A histidine on a helix of the target, phosphopantetheine adenylyltransferase from Bacillota, lies against three side chains of a nanobody binder. Beside that helix runs a strand whose backbone is open to pairing. All structures and outcomes here are computed rather than measured.

Target sequence: MKVMYPGSFDPITTGHIDLIERCAKMFDHVVVAIMVNEKKSGTFTMSERLEMAHECLSHLSNVEVVIGEGLTIDFAEKQACPILIRGIRAVMDYENELQLATSNRVLNETIETLFLVASPKYSYISSSVAREIARYGGDLKGFVPQSVATRLYQKYDIVV

Starting nanobody: QVQLQESGGGLVQPGGSLRLSCAASGFTISDYTMSWVRQAPGEGREWVSDIVKLDDLKFYADSVKGRFTIARDNVKNTLYLLMDSLKSDDTAVYYCARSNVVIVGPTGLSYDHWGQGTQVTVSS

Predicted complex (target, then binder):
Amino acid sequence: MKVMYPGSFDPITTGHIDLIERCAKMFDHVVVAIMVNEKKSGTFTMSERLEMAHECLSHLSNVEVVIGEGLTIDFAEKQACPILIRGIRAVMDYENELQLATSNRVLNETIETLFLVASPKYSYISSSVAREIARYGGDLKGFVPQSVATRLYQKYDIVV
Amino acid sequence: QVQLQESGGGLVQPGGSLRLSCAASGFTISDYTMSWVRQAPGEGREWVSDIVKLDDLKFYADSVKGRFTIARDNVKNTLYLLMDSLKSDDTAVYYCARSNVVIVGPTGLSYDHWGQGTQVTVSS
Repeated sequence: MKVMYPGSFDPITTGHIDLIERCAKMFDHVVVAIMVNEKKSGTFTMSERLEMAHECLSHLSNVEVVIGEGLTIDFAEKQACPILIRGIRAVMDYENELQLATSNRVLNETIETLFLVASPKYSYISSSVAREIARYGGDLKGFVPQSVATRLYQKYDIVV
Repeated sequence: QVQLQESGGGLVQPGGSLRLSCAASGFTISDYTMSWVRQAPGEGREWVSDIVKLDDLKFYADSVKGRFTIARDNVKNTLYLLMDSLKSDDTAVYYCARSNVVIVGPTGLSYDHWGQGTQVTVSS
């Protein structure tokens, strides 16, 4: 079974890594898809996101990192991934993710969404939180791997 | 018609060097992710290196990092793998492969074309 975990990964976090590692144990192949968002450029370029994700995930032999374009369900179909994986940290995440999953099912009935519940110790972690901590020079330990923390501080010109 | 043809393999002593070539026809090599994958006797295929179309980023398996260099020559439409400090563990058939997406780590995504392979043997 080949599954896709789509996201912006701007940047990849310990929360993402935890979910991807769990998927790698449950499924034969995991495609981590960094999806292009045409509406905004984000903090990191697609090249930077690809490098960081590979650095964090290269220890997993059944995980690939790709750049995806277009609608997520179309890309998932092209990559022969019948299942999209989404992480749920809180009730608010579920409401938003259910709307998206329902819309995706209307657009393509052959693609299912599977929700994984975040582990309690990662439930407060997100790329937005990591970026916010970094902007003010805060301690990123536990939020992102050290290699990602270094890139975040550099992006915001923070001396630590 | 898309074709990939590897060459440059051979017998080499430990510590030696080789350059593998993969001549591409039927497409422009710089428009795709190009990869090297190897298969030792009795083993599964092992990803070696990628050069992706996004900014010509290069990625290497830990087992070859610092010793191997992937490169491409757009004029000759040819992919290269420069192998230095060769070890007996590097003995394998080496394949070049193409993908139409930006990808790192070849498991799970199909390469859409493969070469025939070239044998590299490292022995004293």

Numbering runs sequentially along each chain, without an antibody scheme. The histidine is target His54, met by binder Trp47 in the framework, Phe59 in the CDR2 loop and Val104 in the CDR3 loop. Each variant is made from the working design, the best so far, beginning with this nanobody.

## Variant 1

Claim: I103W/P106K/T107V, in CDR3, makes a better binder than the working design. Agree or disagree?

Prediction: Disagree; it is expected to bind far worse. Binder Ile103 rests against target Glu64 and Val66, Thr107 meets Glu64, and Pro106 grazes it. The variant cannot be placed reliably on the target, so its contacts are unknown, and no single change can be blamed.

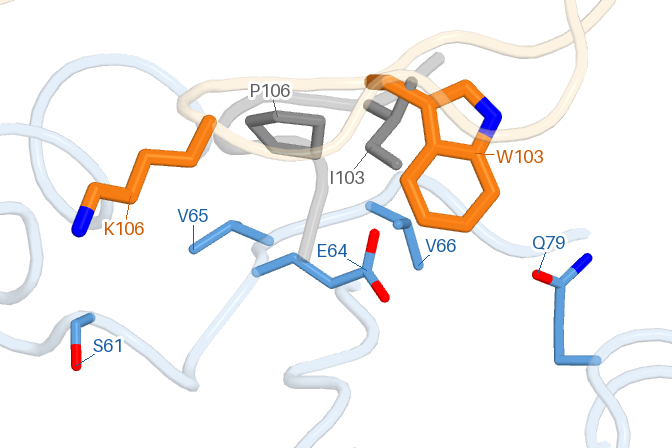
I103W and P106K near target Glu64, Val65 and Val66, with old side chains gray, new ones orange and target residues blue. In every panel, a dashed line is a polar contact in that particular model; some don't hold up in repeat predictions, and the text doesn't count them.

## Variant 2

Does L54T/T107N gain or lose affinity compared with the working design?

Prediction: It loses modelled affinity. In CDR2, Leu54 covers target Met46 and Ser47, whereas threonine only brushes Ser47. Binder Asn107 keeps the contact with target Glu64 and adds a hydrogen bond to His29. Lost nonpolar packing may outweigh that bond, though the changes are not tested separately.

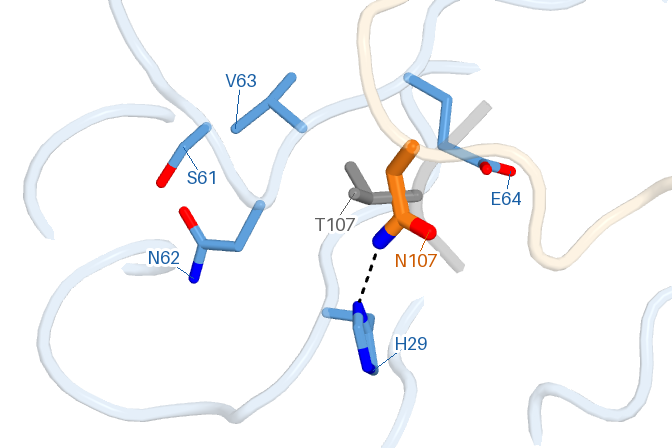
T107N near target His29, Asn62 and Glu64.

## Variant 3

How does V52M, in CDR2, affect the thermodynamic favourability of binding?

Prediction: Computed favourability drops sharply. Binder Val52 scarcely reaches target Leu50, while methionine presses against it. The added contact does not explain the loss, although a longer side chain may be hard to accommodate here.

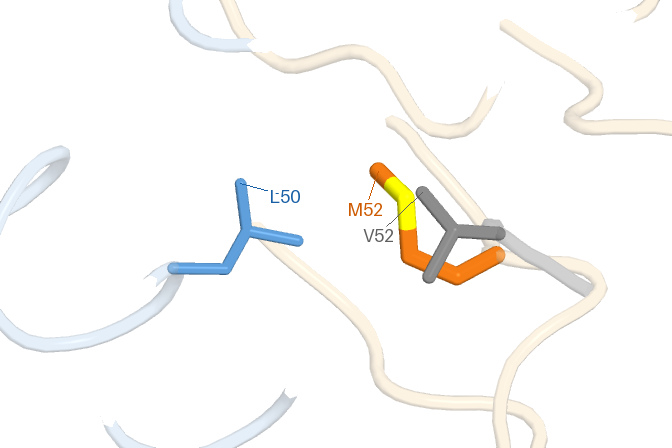
V52M beside target Leu50.

## Variant 4

Relative to the working design, would V104Y be expected to raise or lower binding?

Prediction: Lower it greatly, most likely. Binder Val104 nestles against target Leu50 and His54 while its backbone hydrogen-bonds to that of Val65. The variant has no dependable bound structure; tyrosine is plausibly too large for this spot between helix and strand.

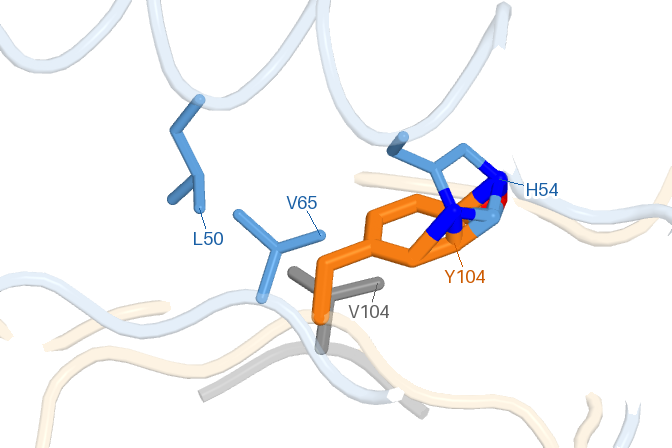
V104Y among target Leu50, His54 and Val65.

## Variant 5

Does F59G/T107V weaken the interaction with the target?

Prediction: Yes, the modelled interaction is much weaker. Binder Phe59 spans target Leu50, Glu51 and His54, and Thr107 touches Glu64. How the variant sits is uncertain. Removing the ring probably costs helix coverage, but the change at 107 may contribute.

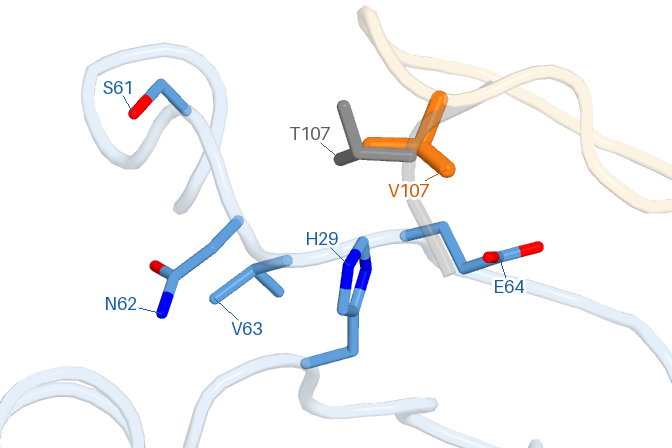
T107V near target His29, Asn62 and Glu64.

## Variant 6

If you tried V101I/I103V in CDR3, what outcome would you anticipate?

Prediction: An improvement. Binder Val101 only skims target Phe75 and Gln79, but isoleucine, one carbon larger, settles against Val66 and Phe75. At binder position 103, valine retains the contacts with target Glu64 and Val66. Fuller coverage of a nonpolar patch may explain the pair's gain, and both changes enter the working design.

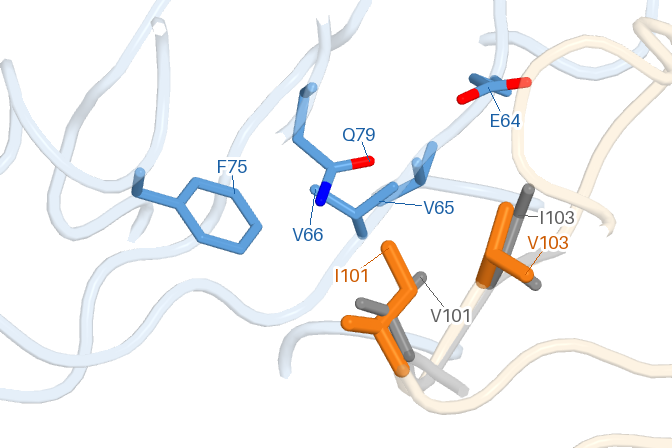
V101I and I103V near target Glu64, Val66, Phe75 and Gln79.

## Variant 7

Claim: L57K, in CDR2, gives a better binder than the working design. Agree or disagree?

Prediction: Disagree; predicted binding is worse. Binder Leu57 lies against target Ser47 and Glu51. Lysine instead forms a salt bridge with Glu51, and binder Val52 gains contact with target Leu50. The charge pair may not repay the lost packing and the cost of shedding water.

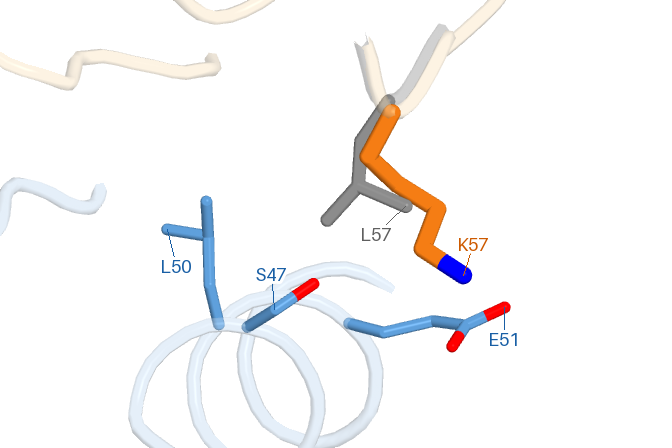
L57K beside target Ser47, Leu50 and Glu51.

## Variant 8

Does the V102F variant gain or lose affinity for the target?

Prediction: It loses a great deal of computed affinity. In CDR3, Val102 holds target Ile67 through both packing and a backbone hydrogen bond. No trustworthy arrangement emerges with phenylalanine. Valine's branched shape suits a strand, and a bulky ring may disturb the pairing.

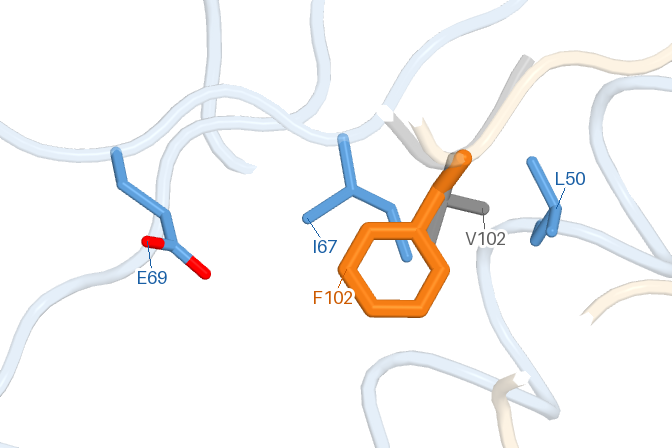
V102F near target Leu50, Ile67 and Glu69.

## Variant 9

What does L54K/V102W do to the favourability of binding?

Prediction: Modelled favourability falls steeply. Binder Lys54 gives up leucine's contacts with target Met46 and Ser47 and finds no lasting partner. Binder Trp102 keeps both interactions with target Ile67 and also reaches Ser47 and Leu50. Lost CDR2 packing, aromatic bulk at 102, or both could be responsible.

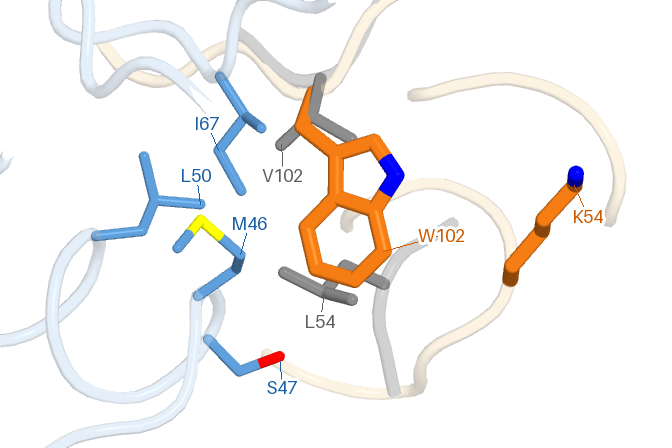
L54K and V102W near target Met46, Ser47, Leu50 and Ile67.

## Variant 10

Would L54I/N100D/L109G be expected to raise or lower binding?

Prediction: Raise it, most likely. Binder Ile54 preserves the packing against target Met46 and Ser47. In CDR3, Asn100 has no stable partner, while negatively charged aspartate forms a salt bridge with target Lys78. Binder Gly109 trades leucine's contacts with target Lys2 and His29 for a faint touch on Lys2, and binder Thr107 leaves target Asn62. The bridge may outweigh these losses, but its effect is not isolated. All three changes carry forward.

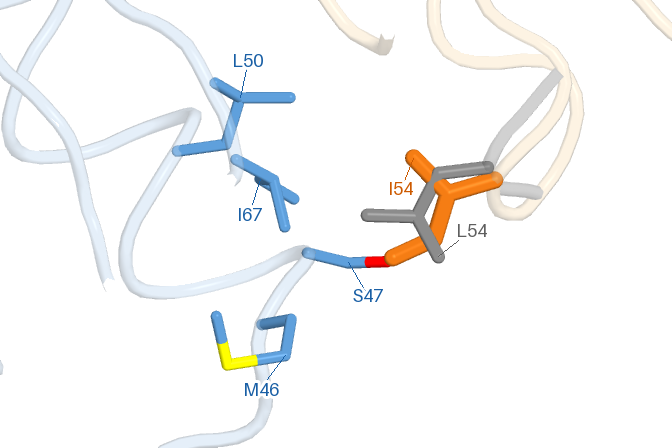
L54I near target Met46, Ser47, Leu50 and Ile67.

## Variant 11

Does P106A weaken the interaction between binder and target?

Prediction: No, the computed interaction tightens. In the working design, Pro106 touches target Ser61 and hydrogen-bonds through its backbone to His29. Alanine rests on target Glu64 instead. Binder Asp62 and Ser110 gain hydrogen bonds to target Ser58 and Gln79 respectively, while binder Thr107 loses one to Glu64. Removing proline's rigid ring may let the loop resettle. The change is kept.

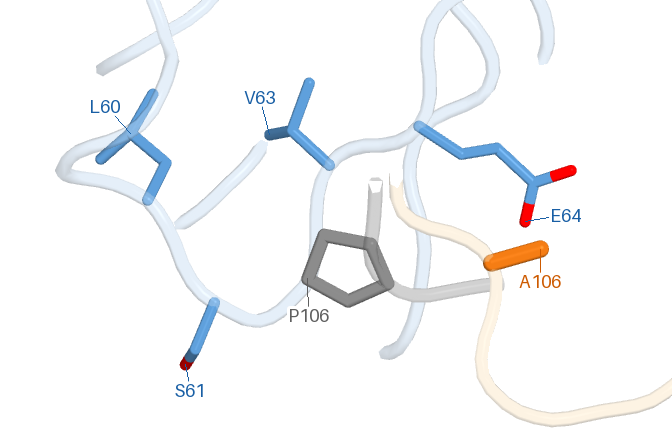
P106A near target Ser61, Val63 and Glu64.

## Variant 12

What would you anticipate for binding with V102I/V104M/G105K in CDR3?

Prediction: A large decline. Binder Ile102 and Met104 maintain the backbone pairing, but Met104 packs against target His54 and Val65, abandoning Leu50. Binder Gly105 grazes target Val63 and Glu64, whereas lysine hydrogen-bonds to the backbone of Ser58 and Leu60. Binder Ala106 loses its contact with target Glu64, and Ser110 its bond to Gln79. Together, the larger residues may distort the loop.

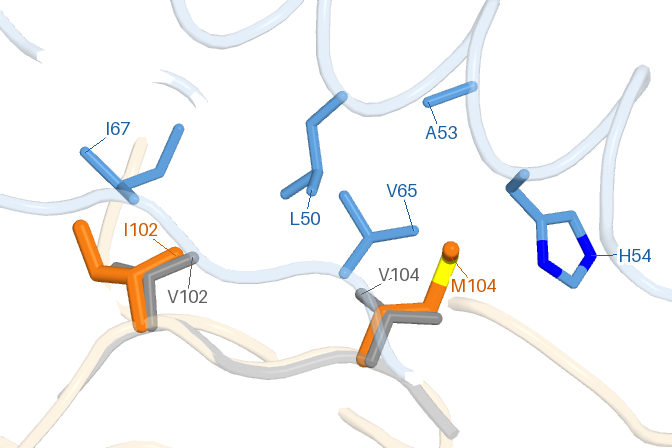
V102I and V104M near target Leu50, His54, Val65 and Ile67.

## Variant 13

Claim: the F59P variant binds better than the working design. Agree or disagree?

Prediction: Disagree; it is expected to bind worse. Proline keeps phenylalanine's contact with target His54 but loses Leu50 and Glu51, probably for lack of reach. New packing by binder Ile54 on target Ile67 and binder Asp55 on target Ser47 apparently cannot compensate.

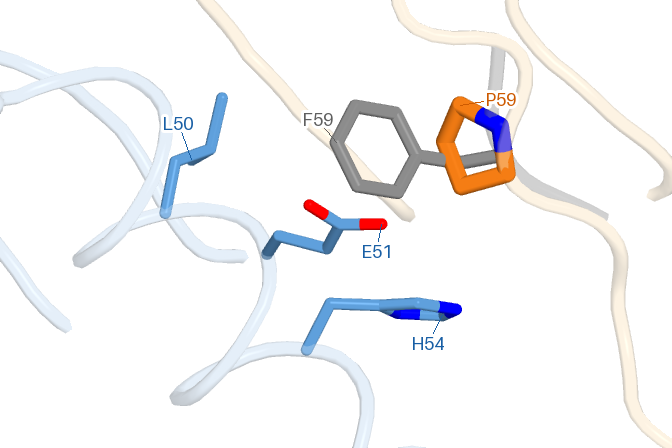
F59P beside target Leu50, Glu51 and His54.

## Variant 14

Is affinity gained or lost with F59S/V103F/A106K?

Prediction: Much of the modelled affinity is lost. Beforehand, binder Phe59 covers the target helix, Val103 meets target Glu64 and Val66, and Ala106 touches Glu64. The variant's placement is too uncertain to read new contacts. Less helix coverage and more bulk along the strand are both possible causes.

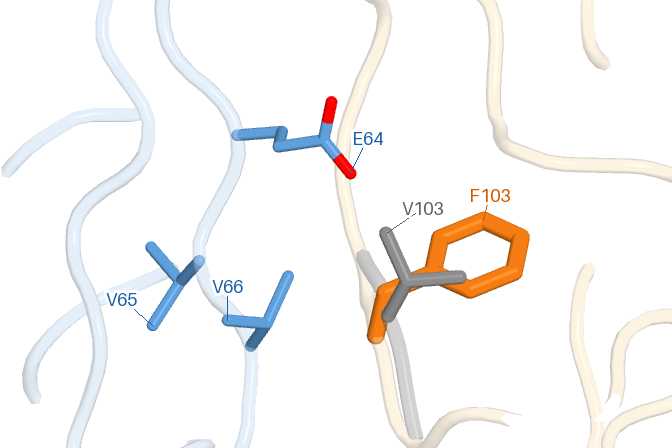
V103F beside target Glu64, Val65 and Val66.

## Variant 15

How is the favourability of binding affected by F59L?

Prediction: Computed favourability goes down. Like proline, leucine retains only His54 of phenylalanine's three target partners. Binder Val52 and Val102 pick up target Leu50, and binder Asp55 packs against target Ser47 as Leu57 leaves it. Nonpolar character alone seems insufficient without the ring's breadth.

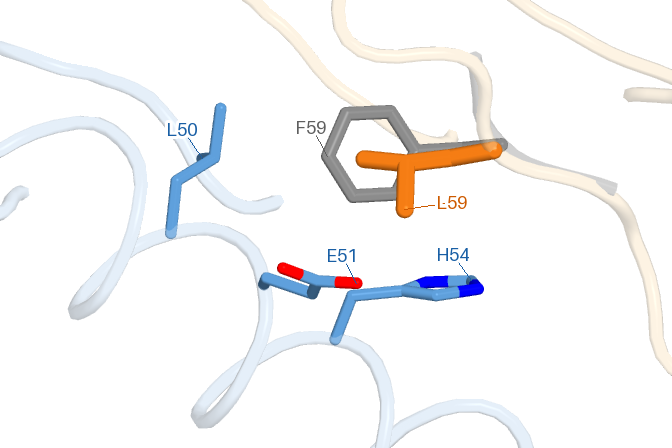
F59L beside target Leu50, Glu51 and His54.

## Which design ranks highest?

Variant 11 does. It carries L54I/N100D/V101I/I103V/P106A/L109G and is predicted to bind far better than the start.

Final sequence: QVQLQESGGGLVQPGGSLRLSCAASGFTISDYTMSWVRQAPGEGREWVSDIVKIDDLKFYADSVKGRFTIARDNVKNTLYLLMDSLKSDDTAVYYCARSDIVVVGATGGSYDHWGQGTQVTVSS

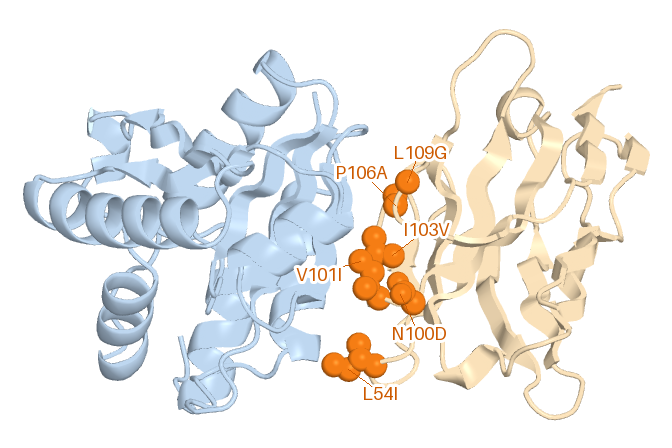
The final complex, with the target pale blue, the binder pale orange and side chains that differ from the start as orange spheres.

## What does this target want from a binder?

Along the target strand, the predictions favor compact, branched binder residues. Val102 and Val104 pair with the backbone of target Ile67 and Val65, Val103 lies over target Glu64 and Val66, and Ile101 reaches target Val66 and Phe75.

On the helix, they favor phenylalanine at binder position 59, spanning target Leu50, Glu51 and His54, with binder Trp47 also against His54. Aliphatic side chains suit binder positions 54 and 57, over target Met46, Ser47 and Glu51. Alanine is preferred to proline at binder position 106, and an aspartate at 100, facing target Lys78, belongs to a favorable combination.

The predictions argue against aromatic bulk at binder positions 102 and 104, methionine at 52, smaller residues at 59, and trading the packing at 57 for a charge. Added contacts seem to help little when the existing fit is disturbed.